Biochemist: The target is a STAS/SEC14 domain-containing protein from Cytophagales: MTLISTVTTFRRPDGHVFLTAERNRTEGWIHARWSGVQTLDTVRQGGLAYVQMLREEPCSKLLNDHSELVGRFTDANDWIAQVWTPQILQAGLRYFAQVLSPGIFGQMSIQDLHQRIEGVFELKMFSDVEEAKAWLRSVD

The starting antibody Fv, numbered sequentially along each chain, is: VH: QVQLQESGAGLVKPSETLSLTCGVAGGSIRSGAWSWIRQPPGKGLEWIGEIYYTGVANYNPSLKSRVTISVDTSKSQFSLKLSSVTAADTAVYYCARLTDDLDDSPAIDYWGQGTLVTVSS VL: DIQMTQSPSILSASVGDRVTITCRASQSIETFLAWYQQKPGKAPTLVIYDASKLYSGVPSRFSGTESGTEFTLTISSLQPDDFATYYCQQLYRKPLTFGQGTKLEIK

A model of the two together, with the target as the first chain:
């Protein structure tokens, strides 16, 4: 049984990567990099895998990276808000840094998600991955 | 319907800061992205930048060092500050709303009437 | 940055003419392009979104098409109200750049 993984890659049935998850032990965060178009199915698969990573080995910091994400994922936001968010709160996530997509649709999907989880969970947004990392280093 | 109205000083001295406010009525400032666009007299449209109700802003790289866009959701307003102005910044300034509520497609669906800002001694 | 090149800069035409205005993107923007009409002294108004879809209230004589990175606005039978300046804008990636404009003038 592998209890720890430095990088886990998630693929669609056609072989395209939609998510890489890297546990960065030096910095103390998980870096989740989403790439390409996302669907309810890919978001659920990646989201539940992340919850399992936290349950196996707690990590209070997430660097959620949409810099290579394409298109909208708004159809998944209800699942994220109602199903995923309670599970990550229970699993001990405390600091959620969201790196925004350069695309208009990805940014609008994140703004929609924020409205649904406002008051329940704080998602801090960044246009630049290095700013997100600096913030994660600054919190304890 | 969403209504947008620019306000601020119409005359700004060189090297000073241009400051405008856009009031949003008839719709929620939490919906869409809120843009500033300018048009020098007799010239084309230039996208300055935008802001979301969360405070996330995106700027035109050509202006990024001099521009700040801010939002005040409690007042249903967003604002533009452009520092170190020159005569080249003389333009009509529009505030506008970017939406994706047109068949899930983005477009600017509402524009303010525009306000001329002249940079002169 | 994605550059939008509009042509022609000035177009002279008569009422009843079929006119076309072209906008070329410097890279793929899929269908994320809008067309705006601006009359002198007024703010622009939306004409076409998603490259080819008419905004509510826009006359059916307006149409948009795309082929690769080339986008075309067509007015099938020009009316007096159509003499204006037209701008395209890409909405694929920030900065959300405009074409430089096409002034449609009466001949």
């Amino acid at each position: 049984m592998t209890l720890i993984s430095t990088v886990t890659t998630f693929r669609r049935p056609d072989g395209h990567v939609f998510l890489t998850a890297e546990r960065n032990r030096t910095e103390g965060w998980i870096h989740a990099r989403w790439s390409g178009v996302q669907t309810l199915d890919t978001v659920r698969q990646g989201g539940l895998a992340y919850v399992q990573m936290l349950r196996e080995e707690p990590c209070s910091k997430l660097l959620n990276d949409h810099s290579e994400l394409v298109g909208r994922f708004t159809d998944a936001n209800d699942w994220i808000a109602q199903v995923w968010t309670p599970q990550i709160l229970q699993a001990g996530l405390r600091y959620f840094a969201q790196v925004l997509s350069p695309g208009i649709f990805g940014q609008m999907s994140i703004q929609d998600l924020h409205q649904r989880i406002e008051g329940v969970f704080e998602l801090k947004m960044f246009s630049d991955v290095e700013e997100a990392k600096a913030w994660l280093r600054s919190v304890d | 319907q969403v209504q947008l109205q620019e306000s601020g000083a119409g005359l700004v001295k060189p090297s000073e800061t241009l400051s405008l406010t856009c009031g949003v009525a008839g719709g929620s400032i939490r919906s869409g992205a809120w843009s500033w666009i300018r048009q020098p007299p007799g010239k084309g449209l230039e996208w300055i930048g935008e802001i979301y109700y969360t405070g996330v802003a995106n700027y035109n790289p050509s202006l990024k060092s001099r521009v700040t866009i801010s939002v005040d959701t409690s007042k249903s307003q967003f604002s533009l500050k452009l520092s170190s102005v020159t005569a080249a910044d003389t333009a009509v300034y529009y505030c506008a709303r970017l939406t994706d509520d047109l068949d899930d497609s983005p477009a600017i669906d509402y524009w303010g009437q525009g306000t001329l800002v002249t940079v002169s001694s | 940055d994605i550059q939008m090149t509009q042509s022609p800069s000035i177009l002279s035409a008569s009422v009843g003419d079929r006119v076309t205005i072209t906008c070329r993107a410097s890279q793929s923007i899929e269908t994320f392009l809008a067309w705006y009409q601006q009359k002198p002294g007024k703010a622009p108004t939306l004409v076409i979104y998603d490259a080819s879809k008419l905004y509510s209230g826009v006359p059916s004589r307006f149409s948009g098409t795309e082929s690769g990175t080339e986008f075309t606005l067509t007015i099938s039978s020009l009316q007096p109200d159509d003499f204006a300046t037209y701008y395209c804008q890409q909405l694929y990636r920030k900065p959300l750049t405009f074409g430089q404009g096409t002034k449609l003038e009466i001949k």

Structural biologist: All the structures and binding outcomes here are computed predictions, not measurements.

Biochemist: The first trial is heavy-chain R30Y/Y53L. Arg30 forms a salt bridge with target Glu118 and a backbone hydrogen bond to Gln115, while Tyr53 packs against and hydrogen-bonds to target His114 and Gln115. Is binding enhanced?

Structural biologist: No, it is predicted to be greatly diminished. The antibody cannot be placed reliably on the target, so there are no new contacts to interpret. Losing those polar interactions may be responsible, but this trial cannot separate the mutations.

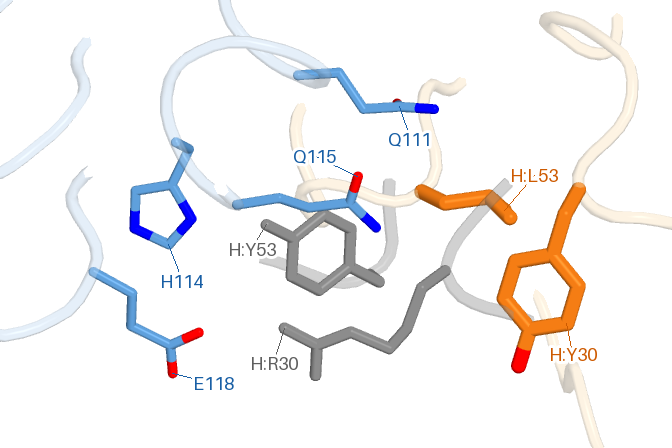
Heavy-chain R30Y/Y53L near target Gln111, His114, Gln115 and Glu118, with old side chains gray, new ones orange and target residues blue. Here and below, any dashes link polar atoms that lie close in one sampled model; the text counts only contacts that most of the models share.

Biochemist: Back on the starting design, heavy-chain Thr54 hydrogen-bonds to target Gln111 and touches His114 and Met125. Does T54F push affinity up or down?

Structural biologist: Up, by a large predicted margin, making this the best design so far. Phe54 gives up the hydrogen bond but lies against target Leu100, Gln111, His114 and Met125, probably covering a partly hydrophobic patch too wide for threonine. Nearby, heavy-chain Tyr52 gains a hydrogen bond to target Gln107, and heavy-chain Val56 reaches target Phe126 and Ser127.

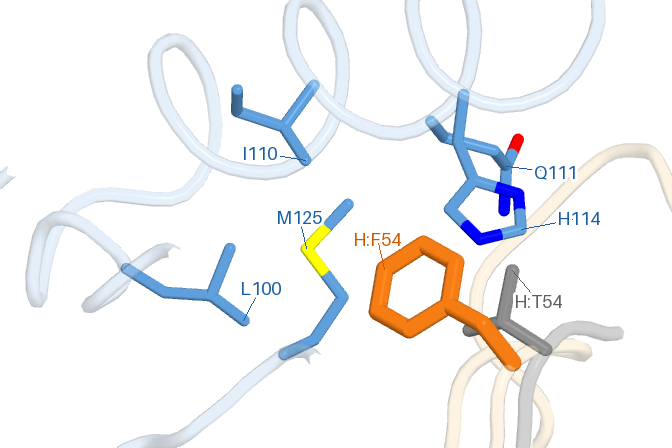
Heavy-chain T54F among target Leu100, Ile110, Gln111, His114 and Met125.

Biochemist: Light-chain Phe32 rests against target Phe105. Would you classify F32I as affinity-enhancing, affinity-reducing or neutral?

Structural biologist: Affinity-enhancing in the prediction, so it is carried forward. Ile32 touches the same target residue, so the contacts alone don't explain the gain. A compact, branched side chain may simply fit better beside that ring.

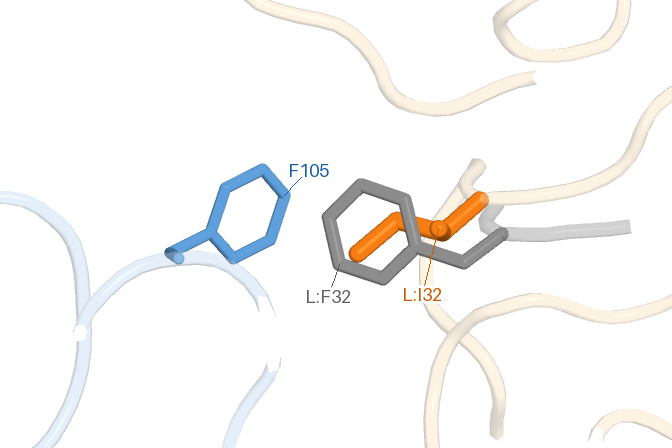
Light-chain F32I beside target Phe105.

Biochemist: Light-chain Lys94 hydrogen-bonds to target Gln107. Would you keep K94T or drop it?

Structural biologist: Drop it; predicted binding suffers. Thr94 only grazes target Pro102, and heavy-chain Tyr52 loses a contact with target Met108. Threonine can donate a hydrogen bond too, but it is probably too short to reach the glutamine.

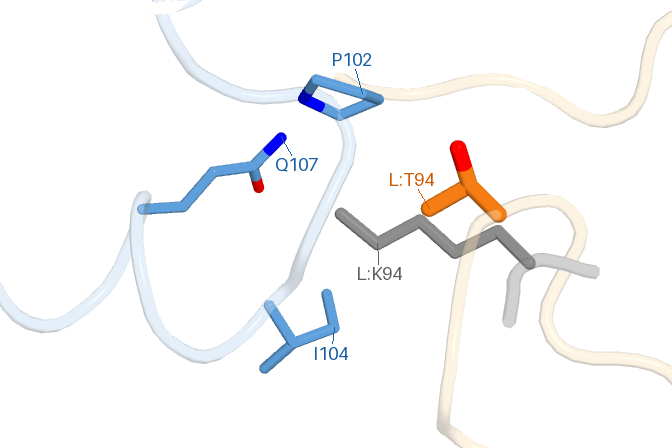
Light-chain K94T with target Pro102, Ile104 and Gln107.

Biochemist: Heavy-chain Tyr53 lies against target Gln111, His114 and Gln115, hydrogen-bonding to His114 and the Gln115 backbone. Suppose someone swaps in Y53L alone. Is that an upgrade?

Structural biologist: No, a large predicted downgrade. Leu53 engages only target Gln111, through packing and a backbone hydrogen bond. Heavy-chain Phe54 picks up target Ile110, but heavy-chain Arg30 loses its salt bridge, and Val56 its contacts with target Phe126 and Ser127. Tyrosine's ring and hydroxyl seem to anchor this region in a way leucine cannot.

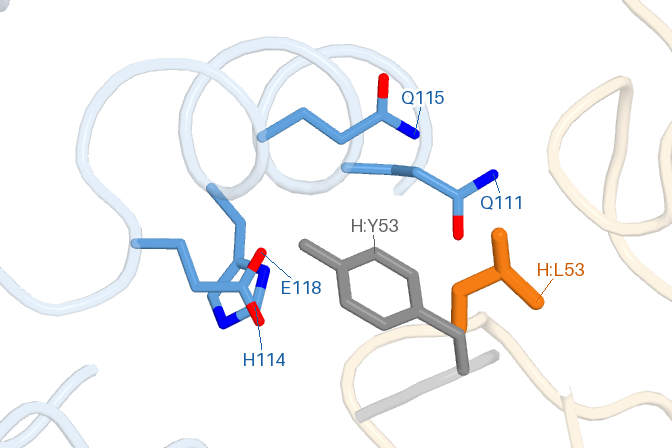
Heavy-chain Y53L near target Gln111, His114, Gln115 and Glu118.

Biochemist: The next trial pairs heavy-chain P106I with light-chain Y92L. Pro106 touches target Ile104 and Phe105, while Tyr92 has no consistent partner on the target. Is binding enhanced?

Structural biologist: Yes, modelled binding is enhanced, and both mutations join the best design so far. Ile106 keeps proline's contacts and adds target Met108, while Leu92 brushes target Gly103 and Ile104. Heavy-chain Tyr52 loses target Met108, and heavy-chain Val56 loses target Phe126 and Ser127. Fuller coverage of the hydrophobic helix face may explain the gain, though neither mutation can take sole credit.

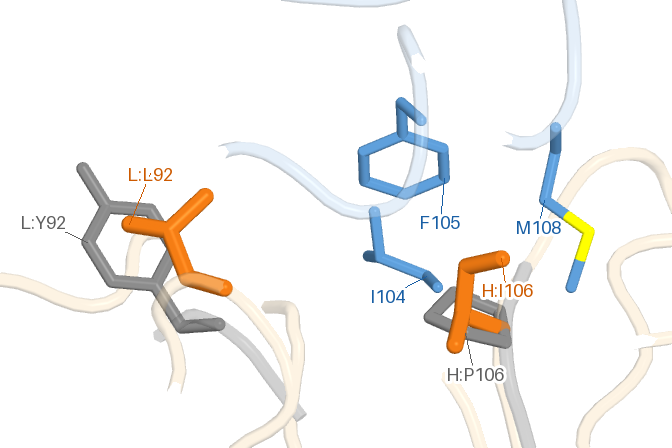
Heavy-chain P106I and light-chain Y92L with target Ile104, Phe105 and Met108.

Biochemist: Heavy-chain Val56 contacts target Leu100 and Met125, and heavy-chain Asn58 hydrogen-bonds to target Gln107. In your view, does V56W/N58M move affinity up or down?

Structural biologist: Sharply down, by the prediction. Trp56 spreads over target Leu100, Gln107, Met125, Phe126 and Ser127, while Met58 touches Gln107 without a hydrogen bond. Heavy-chain Tyr52 and Tyr53 gain contacts, but Phe54 loses target Leu100. The bulky tryptophan may crowd that phenylalanine, although the two mutations' effects aren't separated here.

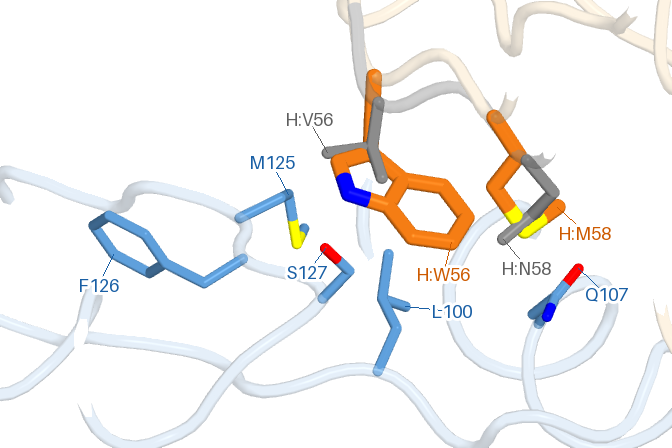
Heavy-chain V56W/N58M with target Leu100, Gln107, Met125, Phe126 and Ser127.

Biochemist: How would you classify heavy-chain G32L/D100Y? The Gly32 backbone hydrogen-bonds to target Gln111, while Asp100 forms a salt bridge with target Arg72 and touches Met108.

Structural biologist: Strongly affinity-reducing, as computed, and no dependable bound arrangement emerges. Leucine may not fit where glycine sits, and tyrosine lacks the negative charge that pairs with arginine. Either or both could be responsible.

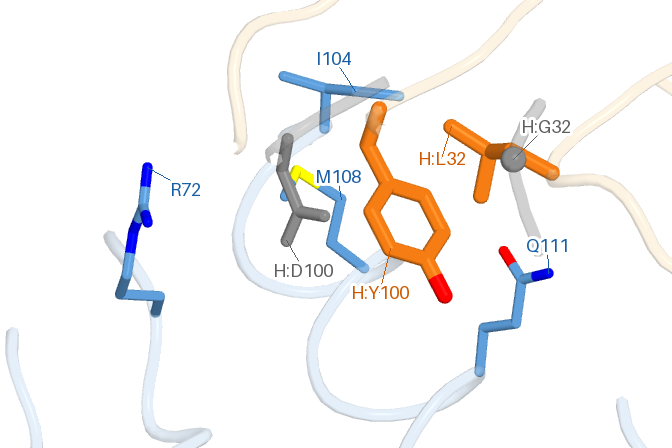
Heavy-chain G32L/D100Y near target Arg72, Ile104, Met108 and Gln111.

Biochemist: Would you keep or drop heavy-chain F54T/L98Y? Phe54 covers target Leu100, Gln111, His114 and Met125, and Leu98 sits against target Ile104 and Met108.

Structural biologist: Drop it; binding is expected to suffer badly. Thr54 regains its hydrogen bond to target Gln111 but misses Leu100, Tyr98 retains only target Ile104, and heavy-chain Gly32 loses its backbone hydrogen bond. The earlier T54F result suggests that removing the ring is costly, which leaves tyrosine's share unclear.

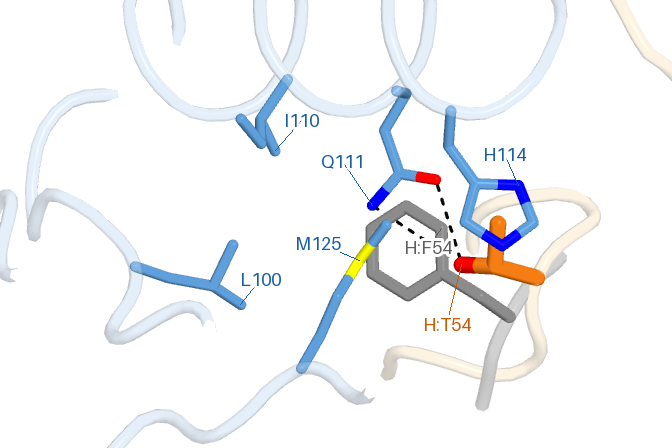
Heavy-chain F54T among target Leu100, Ile110, Gln111, His114 and Met125.

Biochemist: Suppose someone swaps in heavy-chain L98V/S105T. Leu98 again starts against target Ile104 and Met108, and Ser105 just skims target Arg72. Is that an upgrade?

Structural biologist: No, the prediction is more of a wash, and neither mutation is kept. Val98 holds target Ile104 but loses Met108, while Thr105 lightly touches target Arg72 and Phe105. The lost contact may be dispensable because heavy-chain Asp100 and Ile106 also cover that methionine.

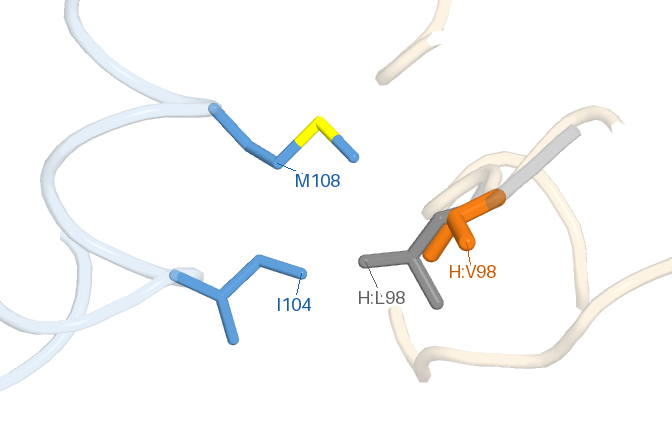
Heavy-chain L98V beside target Ile104 and Met108.

Biochemist: Heavy-chain Ile106 contacts target Ile104, Phe105 and Met108. Light-chain Lys94 hydrogen-bonds to target Gln107 and the Pro102 backbone. Does combining I106P with K94T enhance binding?

Structural biologist: No, predicted binding is diminished. Pro106 no longer reaches target Met108, and Thr94 makes neither hydrogen bond, only brushing target Pro102. New contacts from heavy-chain Val56 and light-chain Leu92 apparently don't compensate. Since K94T is unfavorable alone, proline's contribution is uncertain.

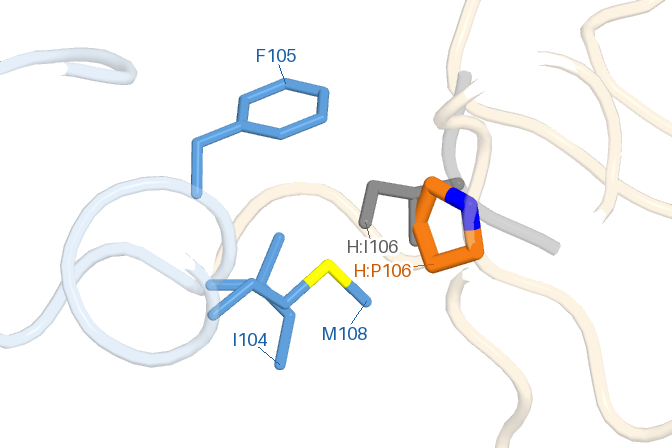
Heavy-chain I106P with target Ile104, Phe105 and Met108.

Biochemist: With heavy-chain Phe54 against target Leu100, Gln111, His114 and Met125, does F54I push affinity up or down?

Structural biologist: Far down, in the model. Ile54 keeps target His114 and Met125 but loses Leu100 and Gln111. Heavy-chain Tyr52 and Tyr53 add contacts, while light-chain Lys94 loses its hydrogen bond to target Gln107. Hydrophobicity without the ring's reach seems insufficient.

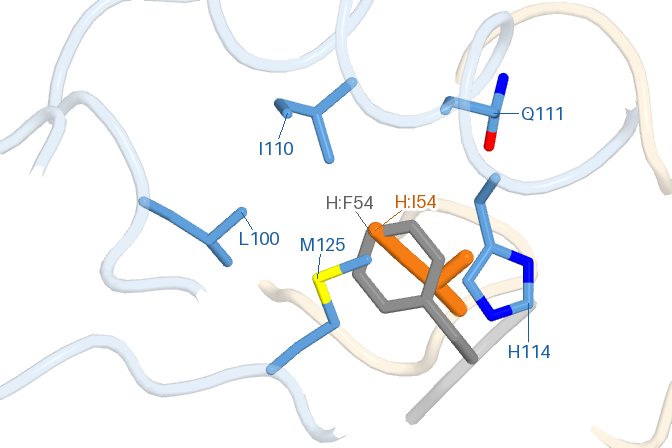
Heavy-chain F54I among target Leu100, Ile110, Gln111, His114 and Met125.

Biochemist: Light-chain Ile32 sits against target Phe105. Is I32K affinity-enhancing, affinity-reducing or neutral?

Structural biologist: It is predicted to be affinity-reducing. Lys32 still contacts target Phe105, but placing a charge beside that nonpolar ring probably carries a cost in shedding water that isoleucine avoids.

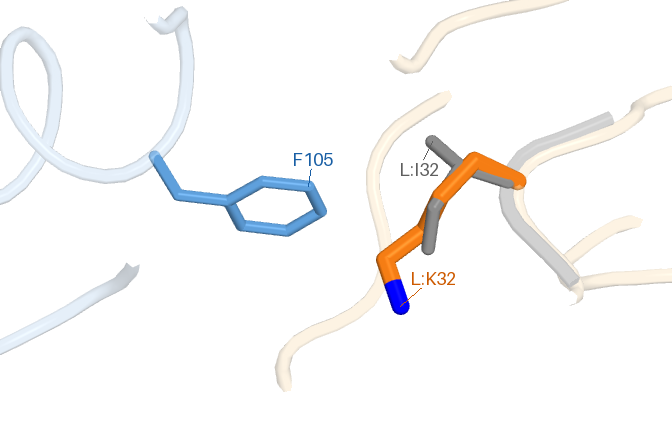
Light-chain I32K beside target Phe105.

Biochemist: Heavy-chain F54L puts leucine in place of the ring spanning target Leu100, Gln111, His114 and Met125. Keep it or drop it?

Structural biologist: Drop it; computed binding suffers greatly. Like isoleucine, Leu54 touches only target His114 and Met125. Heavy-chain Tyr52 gains target Met108, but heavy-chain Tyr53 loses its hydrogen bond to the target Gln115 backbone. Neither aliphatic shape appears to substitute for a broad, flat ring.

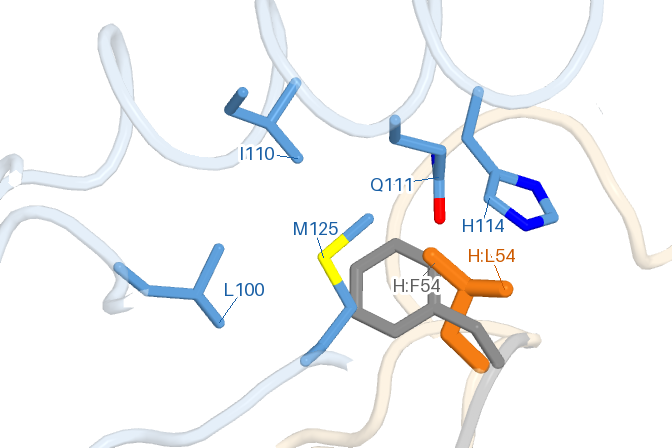
Heavy-chain F54L among target Leu100, Ile110, Gln111, His114 and Met125.

Biochemist: Heavy-chain Asn58 hydrogen-bonds to target Gln107. Would swapping in N58L be an upgrade?

Structural biologist: No, predicted binding is about the same, so asparagine stays. Leu58 makes only glancing contact with target Gln107 and Ser127. Heavy-chain Tyr52 and Val56 gain packing, while Leu98 loses target Met108. The hydrogen bond may be worth little, or the new packing may offset its loss.

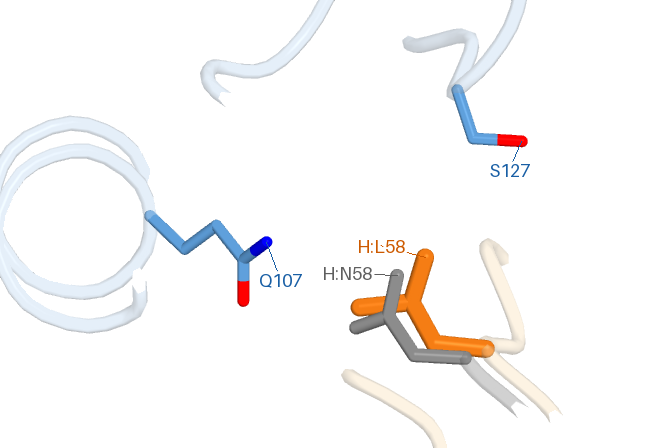
Heavy-chain N58L near target Gln107 and Ser127.

Biochemist: Light-chain Leu92 only grazes target Gly103 and Ile104. Is binding enhanced by L92R?

Structural biologist: No, it is essentially unaltered in the prediction, and leucine stays. Arg92 finds no lasting target contact, while light-chain Leu96 comes against target Ile104. Position 92 probably lies far enough toward the rim to tolerate a charge.

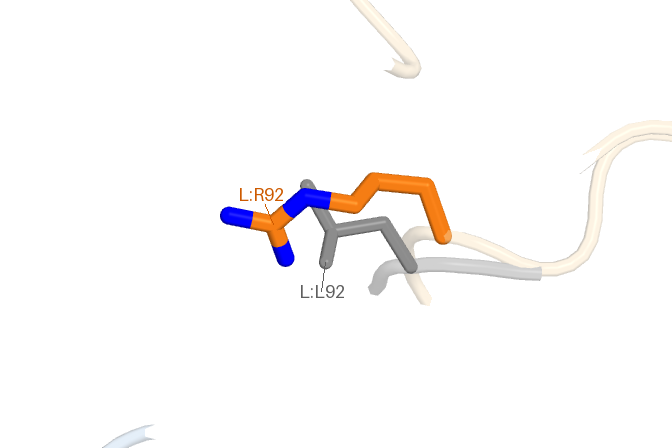
Light-chain L92R, with no target residue close enough to be drawn.

Biochemist: Which design is best overall?

Structural biologist: The one with heavy-chain T54F/P106I and light-chain F32I/Y92L. Its interface is confidently modelled, and it is predicted to bind far better than the start. Its sequence is: VH: QVQLQESGAGLVKPSETLSLTCGVAGGSIRSGAWSWIRQPPGKGLEWIGEIYYFGVANYNPSLKSRVTISVDTSKSQFSLKLSSVTAADTAVYYCARLTDDLDDSIAIDYWGQGTLVTVSS VL: DIQMTQSPSILSASVGDRVTITCRASQSIETILAWYQQKPGKAPTLVIYDASKLYSGVPSRFSGTESGTEFTLTISSLQPDDFATYYCQQLLRKPLTFGQGTKLEIK

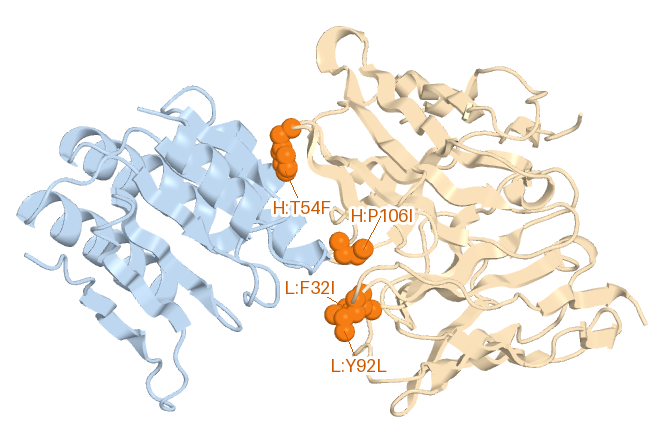
The whole final complex, target pale blue and antibody pale orange, with side chains that differ from the start as orange spheres.

Biochemist: What does this target want from a binder?

Structural biologist: The predictions most clearly favor neighboring aromatic residues: heavy-chain Phe54, spanning target Leu100, Gln111, His114 and Met125, and heavy-chain Tyr53, hydrogen-bonding to target His114 and Gln115. Over target Ile104, Phe105 and Met108, they favor aliphatic side chains, namely light-chain Ile32 and, less certainly, heavy-chain Ile106 with leucine or valine at 98. Light-chain Lys94 supplies a long hydrogen-bond donor for target Gln107 and Pro102.

They also favor retaining heavy-chain Gly32 and the salt bridges from heavy-chain Arg30 and Asp100 to target Glu118 and Arg72, though these positions change only in paired mutations. Heavy-chain 58 and light-chain 92 look more tolerant. The changes to avoid are nonaromatic replacements at heavy-chain 53 or 54, lysine at light-chain 32, threonine at light-chain 94, and the bulky heavy-chain V56W/N58M pair, which touches more of the target yet is predicted to bind far worse.